The target is the mercuric resistance operon regulatory protein.

Target sequence: MKFRIGELADKCGVNKETIRYYERLGLIPEPERTEKGYRMYSQQTVDRLHFIKRMQELGFTLNEIDKLLGVVDRDEAKCRDMYDFTILKIEDIQRKIEDLKRIERMLMDLKERCPENKDIYECPIIETLMKK

Starting nanobody, numbered sequentially along the chain: EVKLVESGGGLVQPGGSLRLSCAASGSIFSLILMGWYRQTPGKQRDLVADIDINLRTYYGDSVKGRFTISRDNTKNTVYLQMNSLKPEDTAVYYCYGLDSLTNLYWGQGTQVTVSS

All structures and binding effects described here come from computation rather than measurement.

## Trial 1: Two positions in CDR3

What happens when the binder takes T102→S and L104→G together? It is predicted to bind much more tightly, and this becomes the working design.

T102 lay against target T18 and Y22, with a backbone hydrogen bond to N15. The smaller S102 instead hydrogen-bonds to target Y22 and Q56 and rests against K53. L104 leaned on target N15 and E17, whereas glycine only grazes N15. Elsewhere, binder I32 meets target L62, and binder Y96 gains contact with N15 and a hydrogen bond to T18. Removing bulk may let the loop settle differently, though neither change can be credited alone.

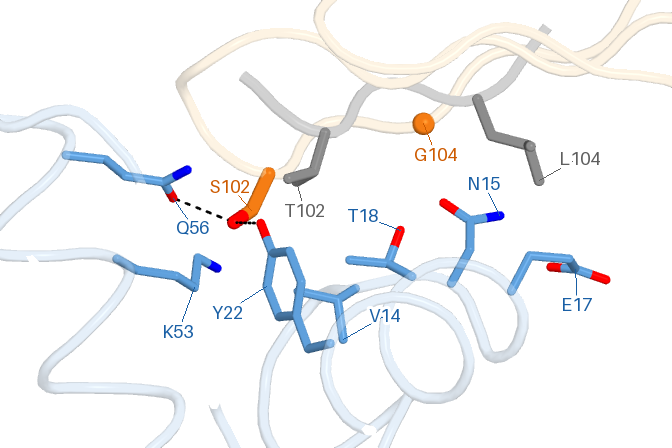
T102→S and L104→G near target N15, Y22, K53 and Q56, with old side chains gray, new ones orange and target residues blue. The close-ups each come from a single predicted structure, whose polar contacts are dashed; the discussion ignores those that don't recur across predictions.

## Trial 2: Tryptophan and valine

How do Y96→W and S100→V in CDR3 fare? They are expected to hurt, so neither is kept.

Y96 lay against target N15 and E17 and hydrogen-bonded to T18. Tryptophan touches E17 and T18 but gives up both the bond and the N15 contact, perhaps because its double ring fits awkwardly. V100 retains the backbone hydrogen bond to target Q56, though it may still share the blame.

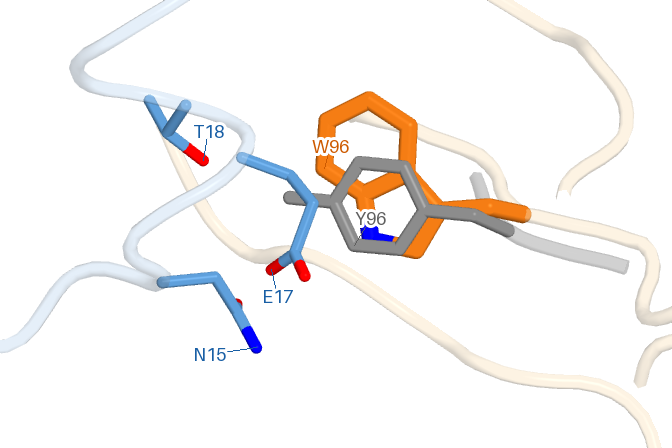
Y96→W beside target N15, E17 and T18.

## Trial 3: Positive charges in CDR3

What follows from S100→K and S102→R? Predicted binding is far weaker, and the working design stands.

Both serines hydrogen-bonded to target Q56, and S102 also reached Y22 and K53. The variant cannot be placed reliably on the target, so its contacts are unknown. Long, positive side chains might crowd this spot or repel target K53.

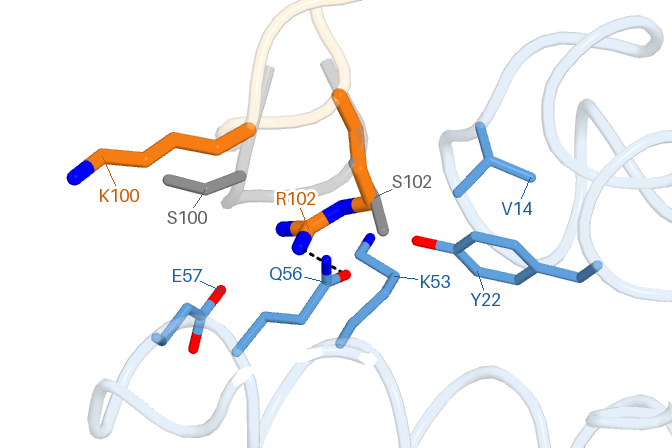
S100→K and S102→R near target Y22, K53, Q56 and E57.

## Trial 4: Aspartate and threonine

What about R56→D in CDR2 with S102→T in CDR3? The pair is expected to hurt badly and is dropped.

Binder R56 only brushed target L25, and aspartate finds no stable partner. T102 loses serine's hydrogen bonds and merely skims target N15, T18, Y22 and Q56. Three other binder residues lose contacts: Y96 with target N15, L98 with Y22, and L101 with Q56. Threonine's extra methyl may unsettle the loop, but the charge reversal in CDR2 could matter too.

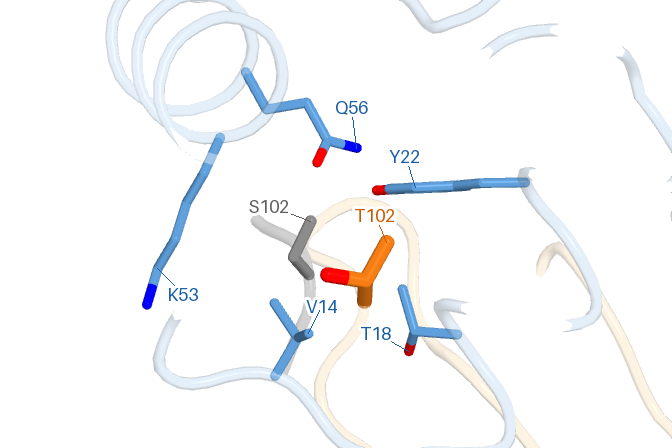
S102→T among target T18, Y22, K53 and Q56.

## Trial 5: Tryptophan in CDR2

What does D50→W do by itself? The nanobody is predicted to bind far more weakly, so D50 stays.

The aspartate formed a salt bridge with R24, on a target helix. With tryptophan, no trustworthy arrangement of the complex emerges. A bulky, neutral ring cannot supply the negative charge, which suggests that this pairing helps anchor the binder.

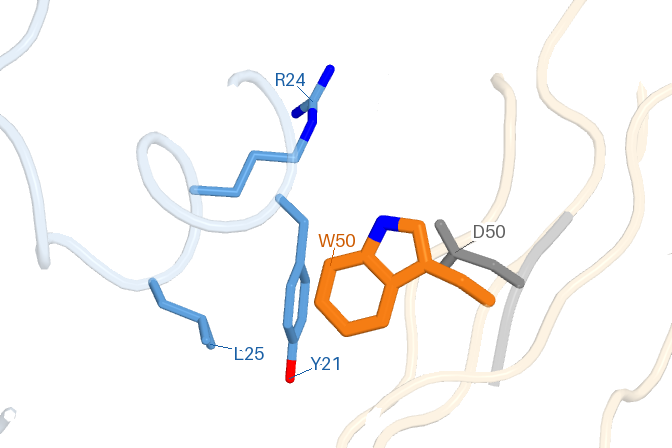
D50→W near target Y21, R24 and L25.

## Trial 6: Changes across the loops

How does the binder respond to L33→F in CDR1, D52→L and R56→V in CDR2, and L98→F in CDR3? Its predicted binding falls sharply, and none is carried forward.

Binder L33, D52 and L98 all met target Y21, with D52 hydrogen-bonding to it and L98 also covering T18 and Y22. R56 was peripheral. The variant's position is too uncertain to read new contacts. Leucine cannot make aspartate's hydrogen bond, and the added rings could crowd Y21, but no single cause can be separated out.

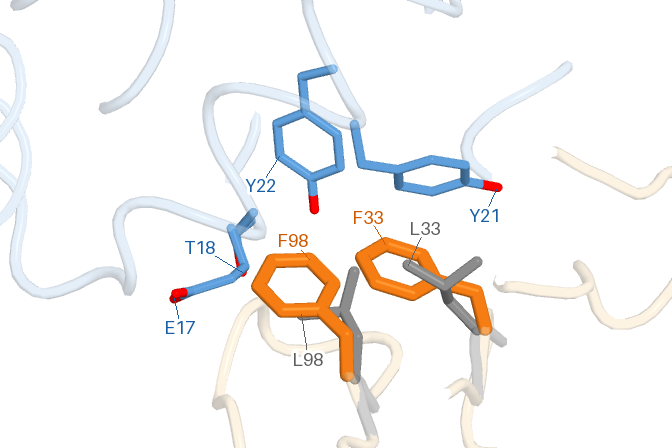
L33→F and L98→F near target T18, Y21 and Y22, with the variant laid onto the earlier design's pose.

## Trial 7: Methionine and threonine

Where do R56→M in CDR2 and S100→T in CDR3 lead? They lead to much weaker predicted binding, leaving the working design as it is.

Methionine loses arginine's faint contact with target L25, while T100 preserves the backbone hydrogen bond to target Q56. However, binder L98 comes away from target Y22, and L101 from Q56. A branched side chain at 100 might shift these neighbors, although the loss of the arginine is another possible cause.

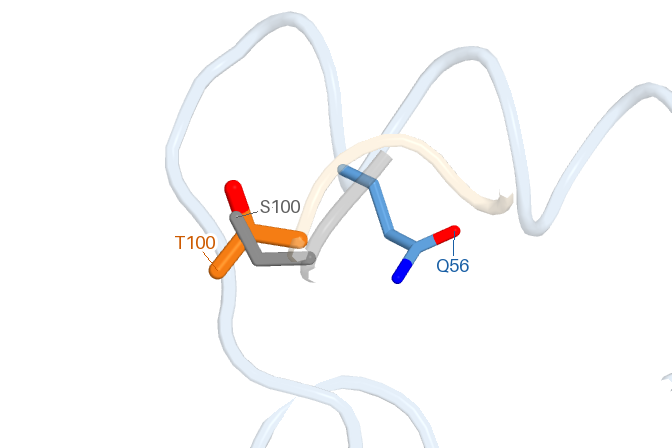
S100→T beside target Q56.

## Trial 8: Tyrosine in CDR1

What is the effect of L33→Y alone? It is expected to help, and it joins the working design.

Leucine and tyrosine both rest against target Y21, so no new partner explains the gain. A plausible reading is that a flat aromatic ring offers the target's tyrosine a broader surface. Phenylalanine here in trial 6 came with other changes, so that result says little against a ring.

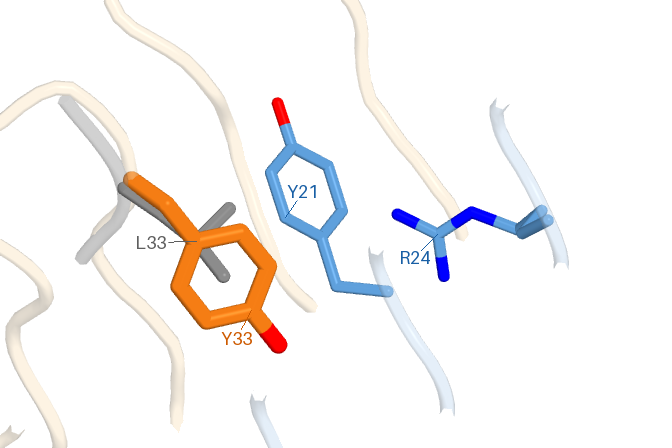
L33→Y near target Y21 and R24.

## Trial 9: Tyrosine in CDR3

And S100→Y alone? This variant is predicted to bind more weakly, so the serine remains.

Both residues hydrogen-bond to target Q56 through the backbone, and the ring adds no partner. The contacts do not explain the loss. Since valine, lysine and threonine also appeared in weaker variants, the loop may simply favor a small residue here.

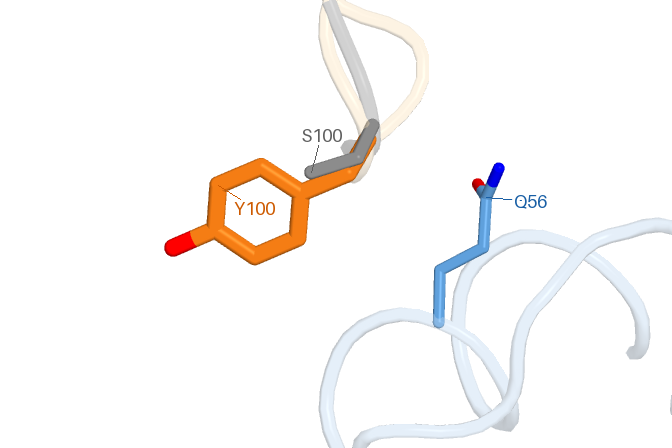
S100→Y beside target Q56.

## Trial 10: Isoleucines, aspartate and phenylalanine

What comes of L31→I in CDR1, N54→D and T57→I in CDR2, and Y96→F in CDR3? The set is predicted to tighten binding, and all four changes enter the working design.

Binder positions 31 and 57 have no lasting contact before or after. N54 scarcely reached target N63, whereas D54 hydrogen-bonds to it, as suits a carboxylate facing an amide. F96 stays against target N15 and E17 but gives up tyrosine's hydrogen bonds to N15 and T18, so the hydroxyl appears dispensable in this combination. The new bond is a possible source of the gain, but no variant tests it alone.

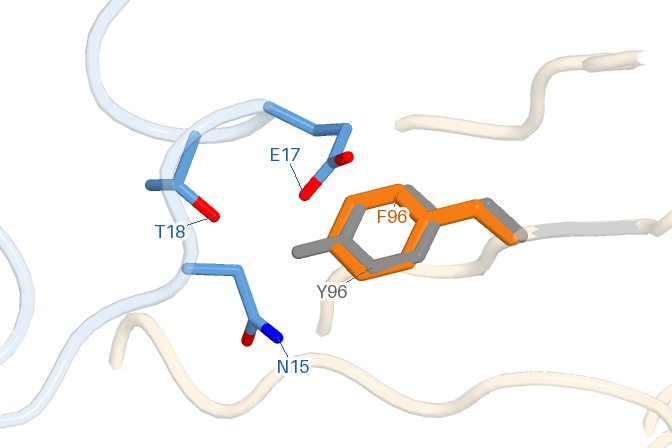
Y96→F beside target N15, E17 and T18.

## Trial 11: Valine and tyrosine

How does R56→V in CDR2 work with S102→Y in CDR3? A large drop in binding is predicted, and both are set aside.

Binder R56 lightly touched target Y21, L25 and N63. S102 was more firmly engaged, hydrogen-bonding to target Y22 and Q56 and lying against K53. The variant has no dependable placement. Tyrosine retains a hydroxyl but holds it much farther from the backbone, probably too far to replace serine's. The valine's share is unknown.

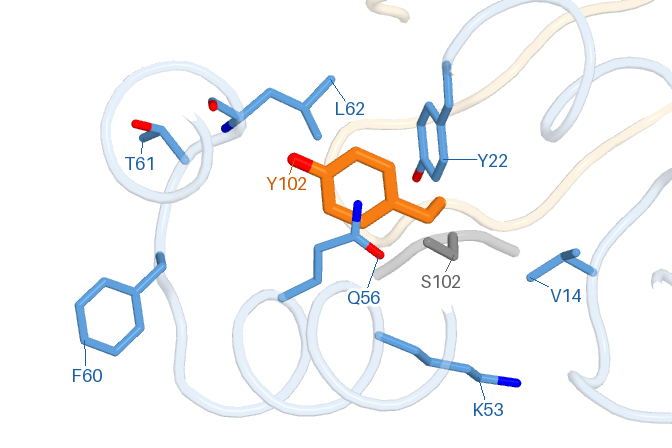
S102→Y near target Y22, K53, Q56 and L62.

## Trial 12: Glutamates and aromatic rings

What if Y33→E in CDR1 and D52→E in CDR2 accompany L101→W and S102→Y in CDR3? Together they are expected to hurt severely, and the working design is unchanged.

Binder Y33 and D52 held target Y21, while L101 and S102 met target Q56. The prediction settles on no convincing complex. Glutamates remove a ring and lengthen a hydrogen-bonding side chain at one patch, while large aromatics add bulk at the other. Either disturbance could be enough.

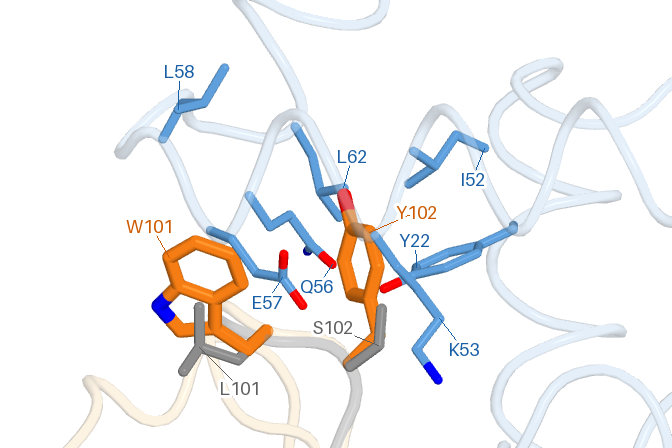
L101→W and S102→Y near target Y22, K53 and Q56, with the variant overlaid on the earlier design's pose.

## Trial 13: Phenylalanine in CDR2

How does D50→F fare on its own? Binding is predicted to be much weaker, so the aspartate is retained.

Phenylalanine cannot form the salt bridge to target R24, and the binder's location again becomes uncertain. This agrees with tryptophan in trial 5. Both rings remove the charge and add bulk, so either effect could be responsible.

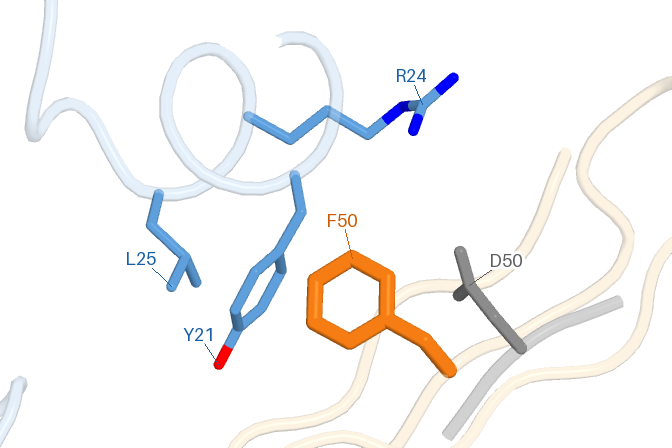
D50→F near target Y21, R24 and L25.

## Trial 14: Larger side chains

What results from R56→W in CDR2 plus F96→Y, S102→E and G104→Q in CDR3? The variant is predicted to bind far more weakly and is discarded.

No reliable structure shows what replaces F96's contacts with target N15 and E17, S102's hydrogen bonds, or the light touches of binder R56 and G104. Tyrosine at 96 was compatible with earlier working designs, making it a less likely culprit. Glutamate and glutamine restore bulk where trial 1 removed it, which may obstruct the loop.

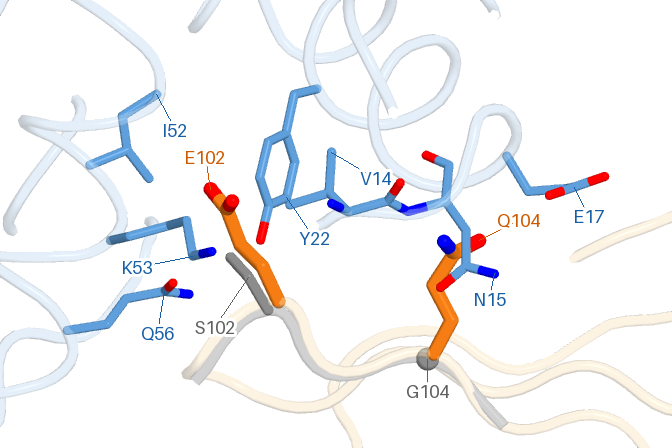
S102→E and G104→Q near target N15, Y22, K53 and Q56, with the variant superimposed on the earlier design's pose.

## Trial 15: Arginine and isoleucine

What do Y33→R in CDR1 and L101→I in CDR3 bring? They are expected to hurt considerably, and neither is adopted.

Y33 lay against target Y21 and L101 against target Q56, but the new contacts cannot be predicted with confidence. Arginine, like glutamate in trial 12, puts a charge where uncharged side chains have served. Isoleucine branches closer to the backbone than leucine and might also distort CDR3.

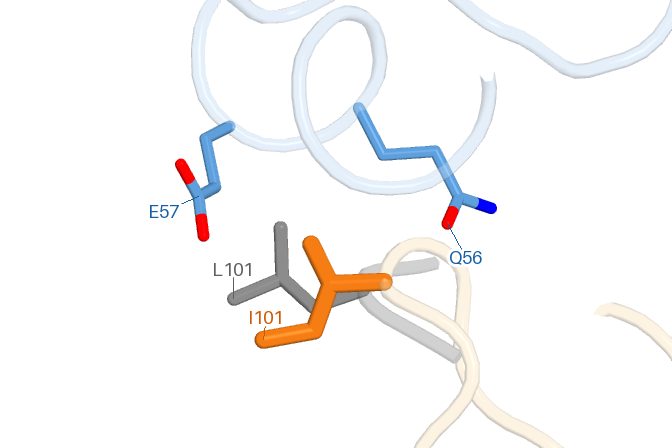
L101→I near target Q56 and E57, with the variant placed on the earlier design's pose.

## Trial 16: A pair of tyrosines

What happens with D54→Y in CDR2 and S100→Y in CDR3? Predicted binding weakens greatly, so both are left out.

Y54 hydrogen-bonds to target N63, as aspartate did, and also rests against it. Y100 keeps the backbone bond to target Q56. Yet binder L98 loses target Y22, and S102 loses K53, so a local gain comes with losses elsewhere. S100→Y was already unfavorable alone, which leaves the effect of Y54 unresolved.

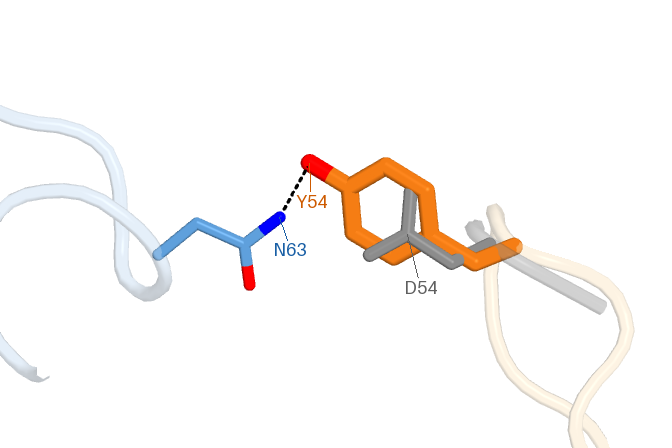
D54→Y beside target N63.

## What this target wants

The best design overall comes from trial 10 and carries L31→I, L33→Y, N54→D, T57→I, Y96→F, T102→S and L104→G. Its complex is modelled with confidence, and it is predicted to bind much more tightly than the starting nanobody.

Final sequence: EVKLVESGGGLVQPGGSLRLSCAASGSIFSIIYMGWYRQTPGKQRDLVADIDIDLRIYYGDSVKGRFTISRDNTKNTVYLQMNSLKPEDTAVYYCFGLDSLSNGYWGQGTQVTVSS

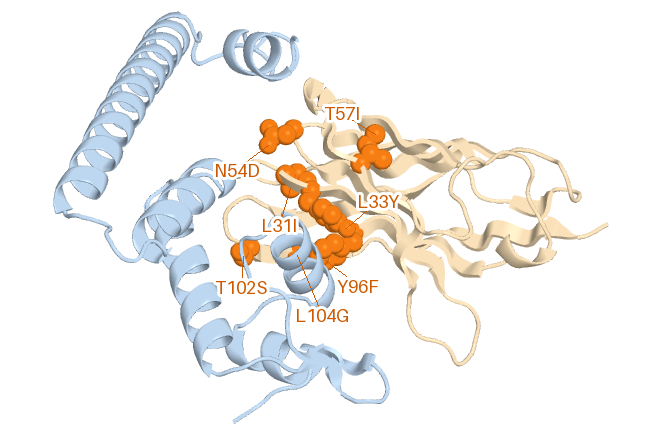
The whole final complex, with the target pale blue, the binder pale orange and side chains that differ from the start as orange spheres.

Along the target helix bearing Y21 and R24, the predictions favor a negative charge at binder 50 to pair with R24, with binder Y58 alongside. Target Y21 is best met by tyrosine at 33, a hydrogen-bonding aspartate at 52 and leucine at 98, which also covers T18 and Y22. Binder F96 lies against target N15 and E17, and framework residues Y37 and W106 add to the contact with E17.

Around target Y22, K53 and Q56, the predictions favor a compact CDR3, with serines at 100 and 102 flanking L101. Glycine at 104, near target N15, belongs to the same favored loop. Binder I32 covers target L62, and D54 supplies a hydrogen bond to N63.

The clearest things to avoid are aromatic rings at binder 50 and tyrosine at 100, each unfavorable alone. Larger residues at 102, charges at 33 and replacements for R56 also fare poorly in the predictions, though they were only tried alongside other changes.